Fitting a nanobody to a HAD family hydrolase

How can a binder cover a greasy patch that lies beside a run of negative charges? Nonpolar side chains benefit from burial, while carboxylates pay for losing water unless they find polar partners. A largely helical site on a HAD family hydrolase from Bacilli poses this problem to a nanobody. All structures and binding outcomes here come from computer modelling, not from measurement.

Target: MTEIKNIIFDWDNTLFPFKEKYWELAHRQLFSEQLGPFTDQELNRFMEKYHEFDELLWPQVHQRKMTIEELREERLSLTIEYFDLKVDENYLTGFFKKFLNRLFELIEPDEQLIQNLKNLSKTTNLPY

Starting nanobody: EVQLLESGGGLVQPGGSLRLSCAASGRPFILFRMAWFRQAPGKERELVSEIRISGKTNYADSVKGRFTISRDNSKNTLYLQMNSLKPEDTAVYYCNAKTISSFSRTDYWGQGTLVTVSS

The two are predicted to dock like this:
């Protein structure tokens, strides 16, 4: 579990051709469940702004002015602020764990992707 | 790591107008709630106006209809247009930038610009 979570960590950065599919779907499902109800258009607008903040923050990570963990919370905080939604701090700090669990649930039936992740875990010297 | 520099203060007669500017540097301007505060001699610092990252604005009752806050994200600049100025508007005006994430909950402040409304 921790090994795959570490690999999925790097996935946020470019590891797999399926990032758009599973990364987007996991976020959409969680946002719809936890912040909704959303119409399809409202969820699309939320996701568009979420991507926009993600892109604005990555240069700070590349310059080592922000960690990846900080970026993950900041992009969510900014998007929630933009749409004037109300959440507590526990939602913000707990979100990435829920995202990883949902992401793993979506990937688990994809045997080819699981095999690709197992191959990559060998380069990090971690047993699976 | 955010630096704020106000300008545009000065001496003006009652009923006059001034436009304050605040140049921000260091981090992308769009990431902050921005505000103007003021502090008159012998008084506590008070909120004048706030503009959120969405563009939503808020004003103190004492300035509604006379002051307009705006931001230009491409120039990293905050503005306060002050019209129909009154002697009670005399104060040092401060630019404020506030982060909203739990990792960096810090208010950044400029050094202030003096506005004097007097005949």
């Amino acid at each position: 579990m921790t090994e795959i979570k570490n690999i999925i960590f790097d996935w946020d950065n470019t590891l797999f051709p399926f990032k758009e599919k599973y990364w987007e779907l996991a976020h959409r499902q969680l946002f719809s469940e936890q912040l909704g109800p959303f119409t399809d258009q409202e969820l699309n607008r939320f996701m568009e702004k979420y991507h926009e903040f993600d892109e604005l923050l990555w240069p700070q990570v590349h310059q080592r002015k922000m960690t990846i963990e900080e970026l993950r919370e900041e992009r969510l905080s900014l998007t929630i602020e933009y749409f004037d939604l109300k959440v507590d701090e526990n939602y913000l700090t707990g979100f990435f764990k829920k995202f990883l669990n949902r992401l793993f649930e979506l990937i688990e039936p994809d045997e080819q992707l699981i095999q690709n992740l197992k191959n990559l875990s060998k380069t990090t010297n971690l047993p699976y | 790591e955010v630096q704020l520099l106000e300008s545009g203060g000065g001496l003006v007669q009652p009923g006059g107008s001034l436009r304050l500017s605040c140049a921000a540097s260091g981090r992308p301007f769009i990431l902050f709630r921005m505000a103007w505060f003021r502090q008159a001699p012998g008084k506590e610092r008070e909120l004048v106006s706030e503009i959120r990252i969405s563009g939503k604005t808020n004003y103190a009752d004492s300035v509604k209809g006379r002051f307009t806050i705006s931001r230009d994200n491409s120039k990293n600049t905050l503005y306060l247009q002050m019209n129909s100025l009154k002697p009670e508007d005399t104060a040092v005006y401060y630019c404020n930038a506030k982060t909203i994430s739990s990792f960096s909950r810090t208010d950044y402040w400029g050094q202030g610009t003096l506005v004097t409304v007097s005949s």

At the start, the nanobody's CDR1 and CDR2 loops cover target Phe53, Leu57, Leu78 and Tyr82 and form salt bridges with target Glu81 and Asp84. CDR3 lies along target Glu70, Glu73 and Glu74. Each round makes mutations in the best nanobody so far, called the reference.

Round 1. What do Ser54Asp, Ser101Arg and Ser102Asn do?

Prediction: Computed binding goes down. In the reference, these serines contact target Tyr82, Glu74 and Glu73, respectively. The variant has no reliable pose, so contacts cannot explain the loss, although Asp54 may repel nearby target carboxylates.

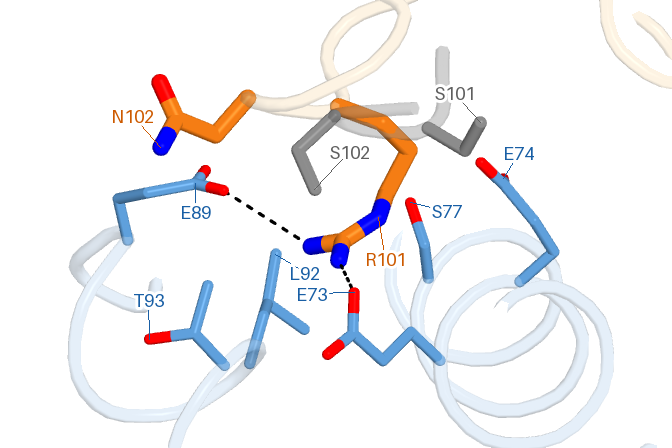
Ser101Arg and Ser102Asn near target Glu73 and Glu74, with old side chains gray, new ones orange and target residues blue. Each close-up shows one of several predicted models, with close polar atoms joined by dashes; a bond that most other predictions lack is treated as absent in the text.

Round 2. How do Phe29Ile, Ser101Ala and Phe103Ser fare?

Prediction: They are tolerated, and the reference stays. Ala101 still rests against target Glu74 without the serine's hydrogen bond. Ser103 trades aromatic packing for hydrogen bonds to target Glu73, perhaps an even exchange. Neither residue at binder position 29 makes steady contact.

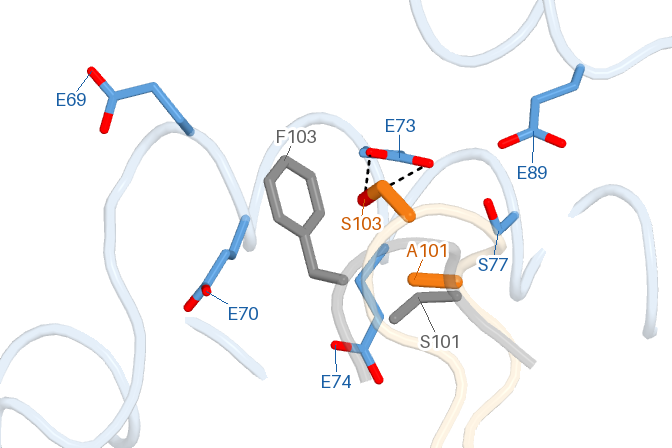
Phe103Ser and Ser101Ala beside target Glu70, Glu73 and Glu74.

Round 3. What follows from Lys56Arg, Ile100Leu and Ser101Lys?

Prediction: The set is damaging. In the reference, Lys56 pairs with target Asp84 and Ile100 lies against target Leu78 and Glu81. The variant cannot be placed confidently, leaving the cause open, but extra positive charge does not guarantee a fit to this acidic surface.

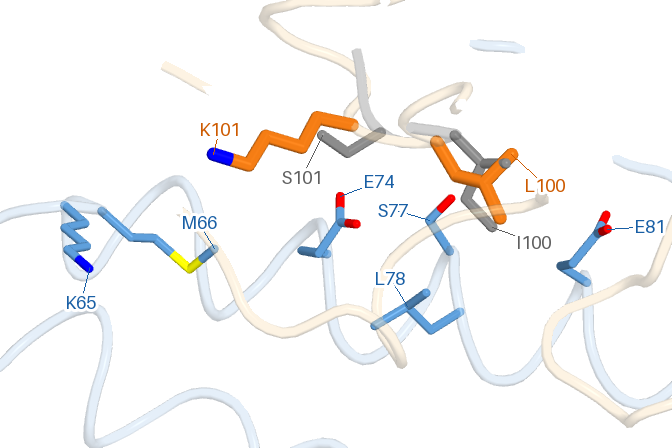
Ile100Leu and Ser101Lys near target Glu74, Leu78 and Glu81.

Round 4. What about Leu31Phe, Ser54Asn and Ser101Ala?

Prediction: Computed binding goes up, making this the reference. Phe31 keeps target Leu57 and Leu78 and exchanges Phe53 for Leu56. Asn54 adds hydrogen bonds to target Asp84 and the Tyr82 backbone, plausibly because its amide reaches farther than a hydroxyl. Ala101 again lies against target Glu74. No single mutation can take the credit.

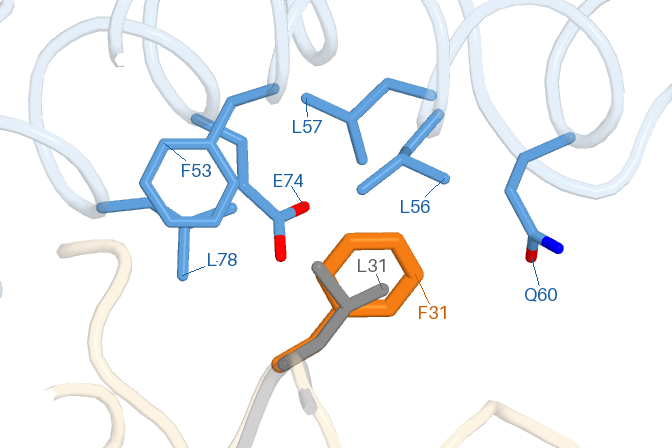
Leu31Phe among target Phe53, Leu56, Leu57 and Leu78.

Round 5. How does the design respond to Ser102Pro, Phe103Ser and Ser104Thr?

Prediction: The combination is advantageous and becomes the reference. Pro102 gives up hydrogen bonds to target Glu73 but nestles against Glu73, Glu89, Leu92 and Thr93. Ser103 now bonds to target Glu73, and Thr104 gains contact with target Glu70. The loop seems to redistribute its work, with proline packing and serine satisfying the carboxylate.

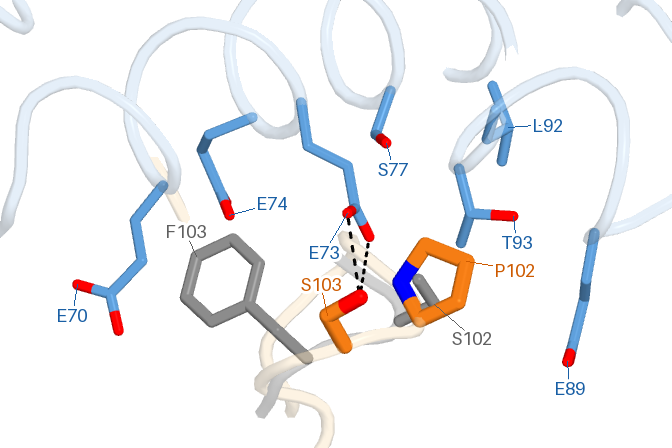
Ser102Pro and Phe103Ser near target Glu73, Glu89 and Leu92.

Round 6. What happens with Arg33His, Ile53Glu and Ala101Gly?

Prediction: Computed binding goes down sharply. No dependable pose emerges, so any reason is inferred. Histidine probably loses Arg33's salt bridge to target Glu81, Glu53 puts charge where isoleucine meets target Leu78, Glu81 and Tyr82, and glycine removes a packing methyl group.

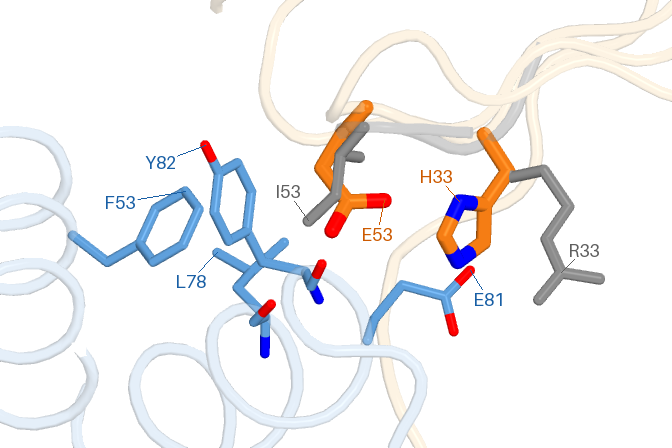
Ile53Glu and Arg33His, overlaid on the reference pose, near target Leu78, Glu81 and Tyr82.

Round 7. What do Ile100Ala, Pro102Leu and Ser103Ala bring?

Prediction: They are strongly damaging. Ala100 no longer reaches target Ser77, Leu102 retains only target Leu92, and Ala103 loses the hydrogen bonds to target Glu73. Packing and polar pairing appear to suffer together.

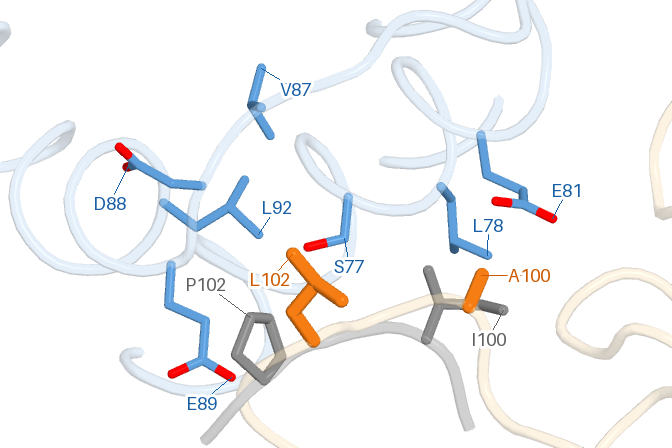
Pro102Leu and Ile100Ala near target Ser77, Leu78 and Leu92.

Round 8. How do Ile30Val, Phe31Leu and Ile100Val fare?

Prediction: Computed binding rises, and all three enter the reference. Val30, like the isoleucine, only grazes the target. Leu31 regains target Phe53 while releasing Gln60 and Leu78. Val100 preserves the isoleucine's packing, and both it and Ala101 gain backbone hydrogen bonds to target Glu74. Smaller side chains may let the loops settle closer.

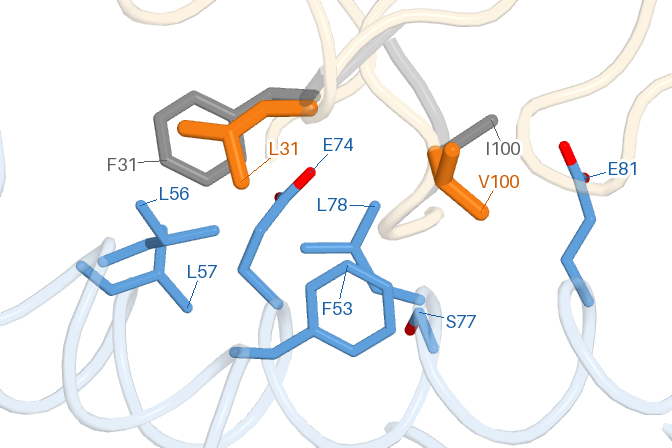
Phe31Leu and Ile100Val beside target Phe53, Glu74 and Leu78.

Round 9. What is the effect of Arg33His, Arg52Tyr and Ser103Ile?

Prediction: Computed binding drops. His33 loses the salt bridge to target Glu81, although Tyr52 maintains the arginine's contact there. Ile103 replaces hydrogen bonds to target Glu73 with nonpolar contact. Both carboxylates lose polar partners, a likely cost.

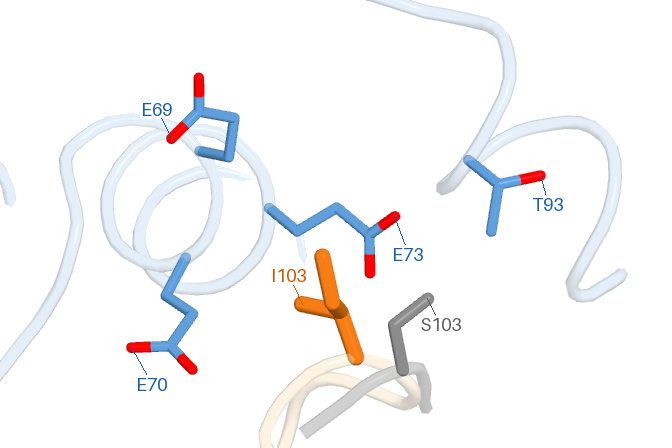
Ser103Ile beside target Glu70 and Glu73.

Round 10. What comes of Leu31Phe, Phe32Met and Thr106Ala?

Prediction: Computed binding holds about level, so the reference stands. Phe31 exchanges target Phe53 for Leu78, apparently a comparable way to cover the patch. Binder positions 32 and 106 have no lasting target contact before or after.

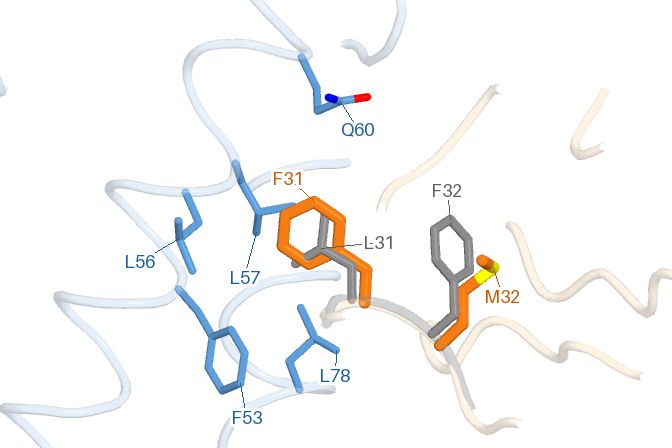
Leu31Phe and Phe32Met with target Phe53, Leu57 and Leu78.

Round 11. What about Arg33Tyr, Ser103Leu and Thr104Pro?

Prediction: This set is severely damaging. Tyr33 offers target Glu81 a hydrogen bond in place of a salt bridge. Leu103 leaves target Glu73 for Glu89, and Pro104 loses the threonine's hold on target Glu70 and Glu74. Poorer pairing with the acids probably contributes.

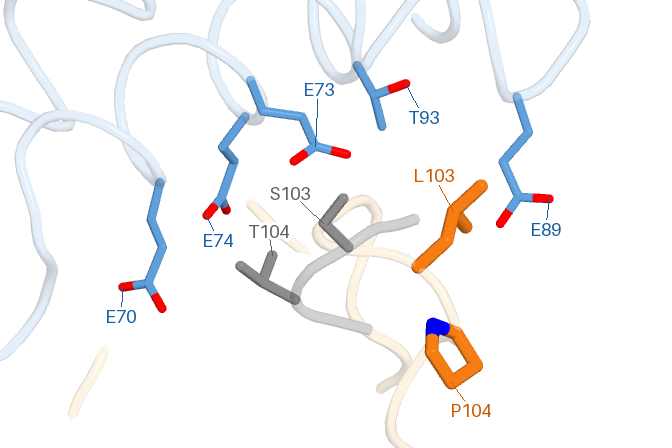
Ser103Leu and Thr104Pro near target Glu70, Glu73 and Glu89.

Round 12. What do Phe29Ile, Leu31Phe and Thr104Arg do?

Prediction: They are tolerated but not carried forward. Arg104 forms salt bridges with target Glu70 and Glu74, Phe31 swaps target Phe53 for Gln60 and Leu78, and Ile29 makes no steady contact. Binder Val100 loses its backbone bond to target Glu74, so gains and losses may cancel.

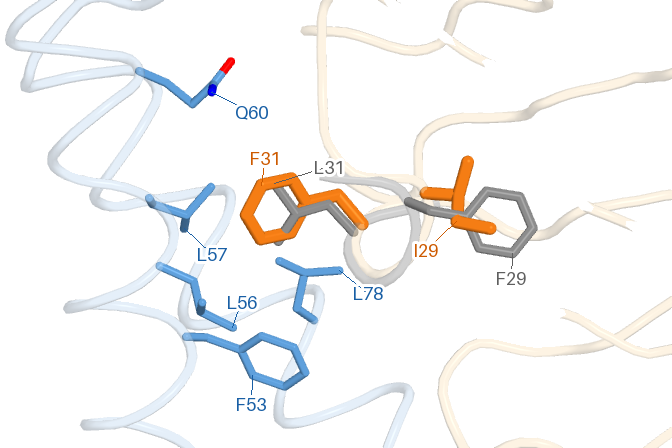
Leu31Phe and Phe29Ile with target Leu56, Leu57 and Gln60.

Round 13. How do Val100Ile, Ala101Thr and Ser103Val compare?

Prediction: Computed binding goes far down. Ile100 packs as valine does, but Thr101 shifts to target Ser77, and both lose their backbone bonds to target Glu74. Val103 merely brushes target Glu73. The added bulk may push CDR3 away from its polar partners.

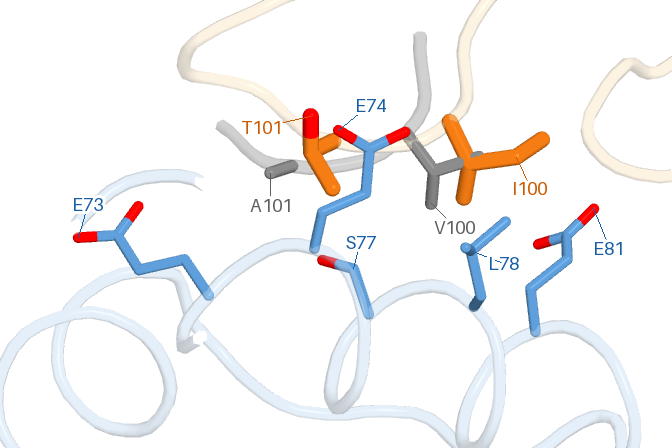
Val100Ile and Ala101Thr beside target Glu74, Ser77 and Leu78.

Round 14. What follows from Arg52Tyr, Ala101Leu and Pro102Lys?

Prediction: Together they are highly damaging. Tyr52 scarcely reaches target Glu81, and Leu101 leaves target Glu73 for Leu78. Lys102 gains a backbone bond to target Glu74, but binder residues 100 and 101 lose theirs, and proline's packing against target Glu73 and Glu89 disappears. The longer side chains seem to displace the loop.

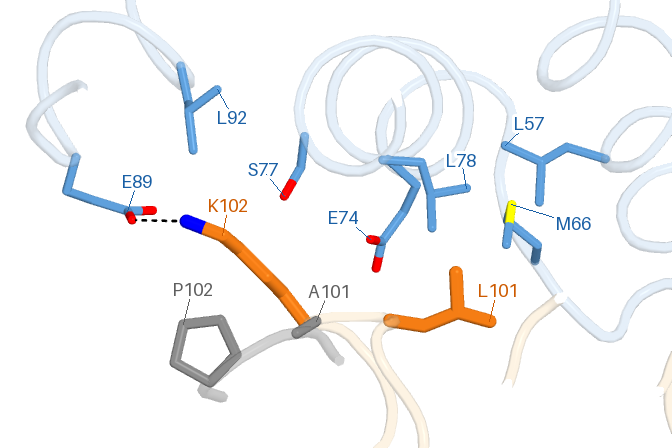
Pro102Lys and Ala101Leu near target Glu74, Leu78 and Leu92, with the reference overlaid on the new pose.

Round 15. What happens with Arg27Phe, Arg33Lys and Val100His?

Prediction: There is a large fall in computed binding. Lys33 keeps the positive charge yet loses target Glu81, suggesting that arginine's reach and shape matter. His100 loses contact with target Ser77, while Phe27 gives up only glancing contacts.

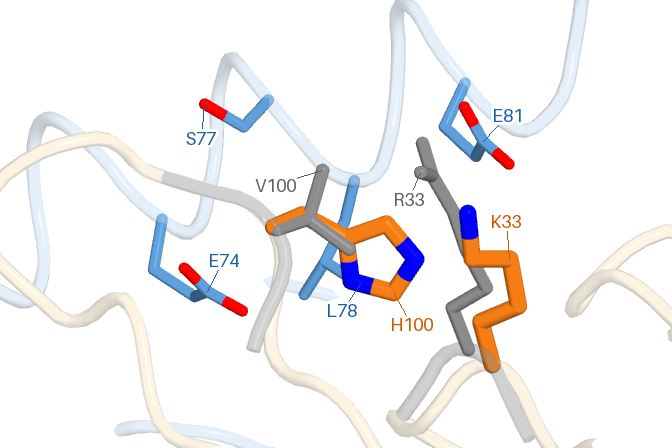
Val100His and Arg33Lys near target Ser77, Leu78 and Glu81.

The best design overall comes from round 8, with computed binding far above the start and a moderately confident interface. It carries Ile30Val, Ser54Asn, Ile100Val, Ser101Ala, Ser102Pro, Phe103Ser and Ser104Thr.

Final nanobody: EVQLLESGGGLVQPGGSLRLSCAASGRPFVLFRMAWFRQAPGKERELVSEIRINGKTNYADSVKGRFTISRDNSKNTLYLQMNSLKPEDTAVYYCNAKTVAPSTRTDYWGQGTLVTVSS

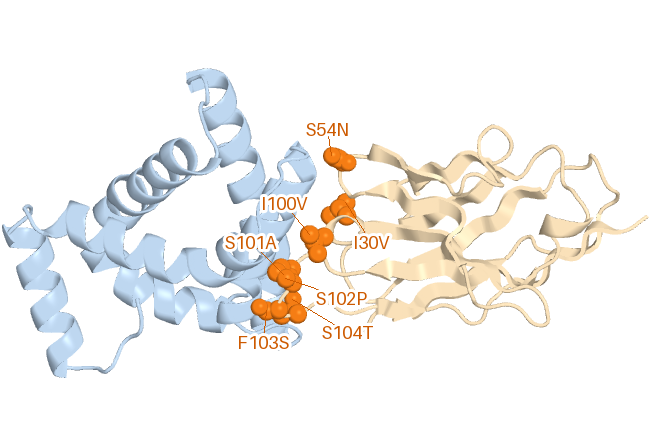
The final complex, with the target pale blue, the nanobody pale orange and side chains that differ from the start as orange spheres.

What does this target want? Because the mutations come in groups, preferences at single positions are inferences. The predictions favor nonpolar cover for the greasy patch, from leucine or phenylalanine at binder position 31 and isoleucine at 53. Beside it, they favor Arg33 paired with target Glu81, Lys56 paired with target Asp84, and Asn54 bonding to the target backbone.

In CDR3, they favor compact residues: Val100 and Ala101 with their backbones at target Glu74, Pro102 against target Leu92, Ser103 bonding to target Glu73, and a polar threonine or arginine at 104. They argue against replacing binder Arg33, putting an acid at 53, enlarging 101, placing a long side chain at 102, or exchanging Ser103 for a nonpolar residue.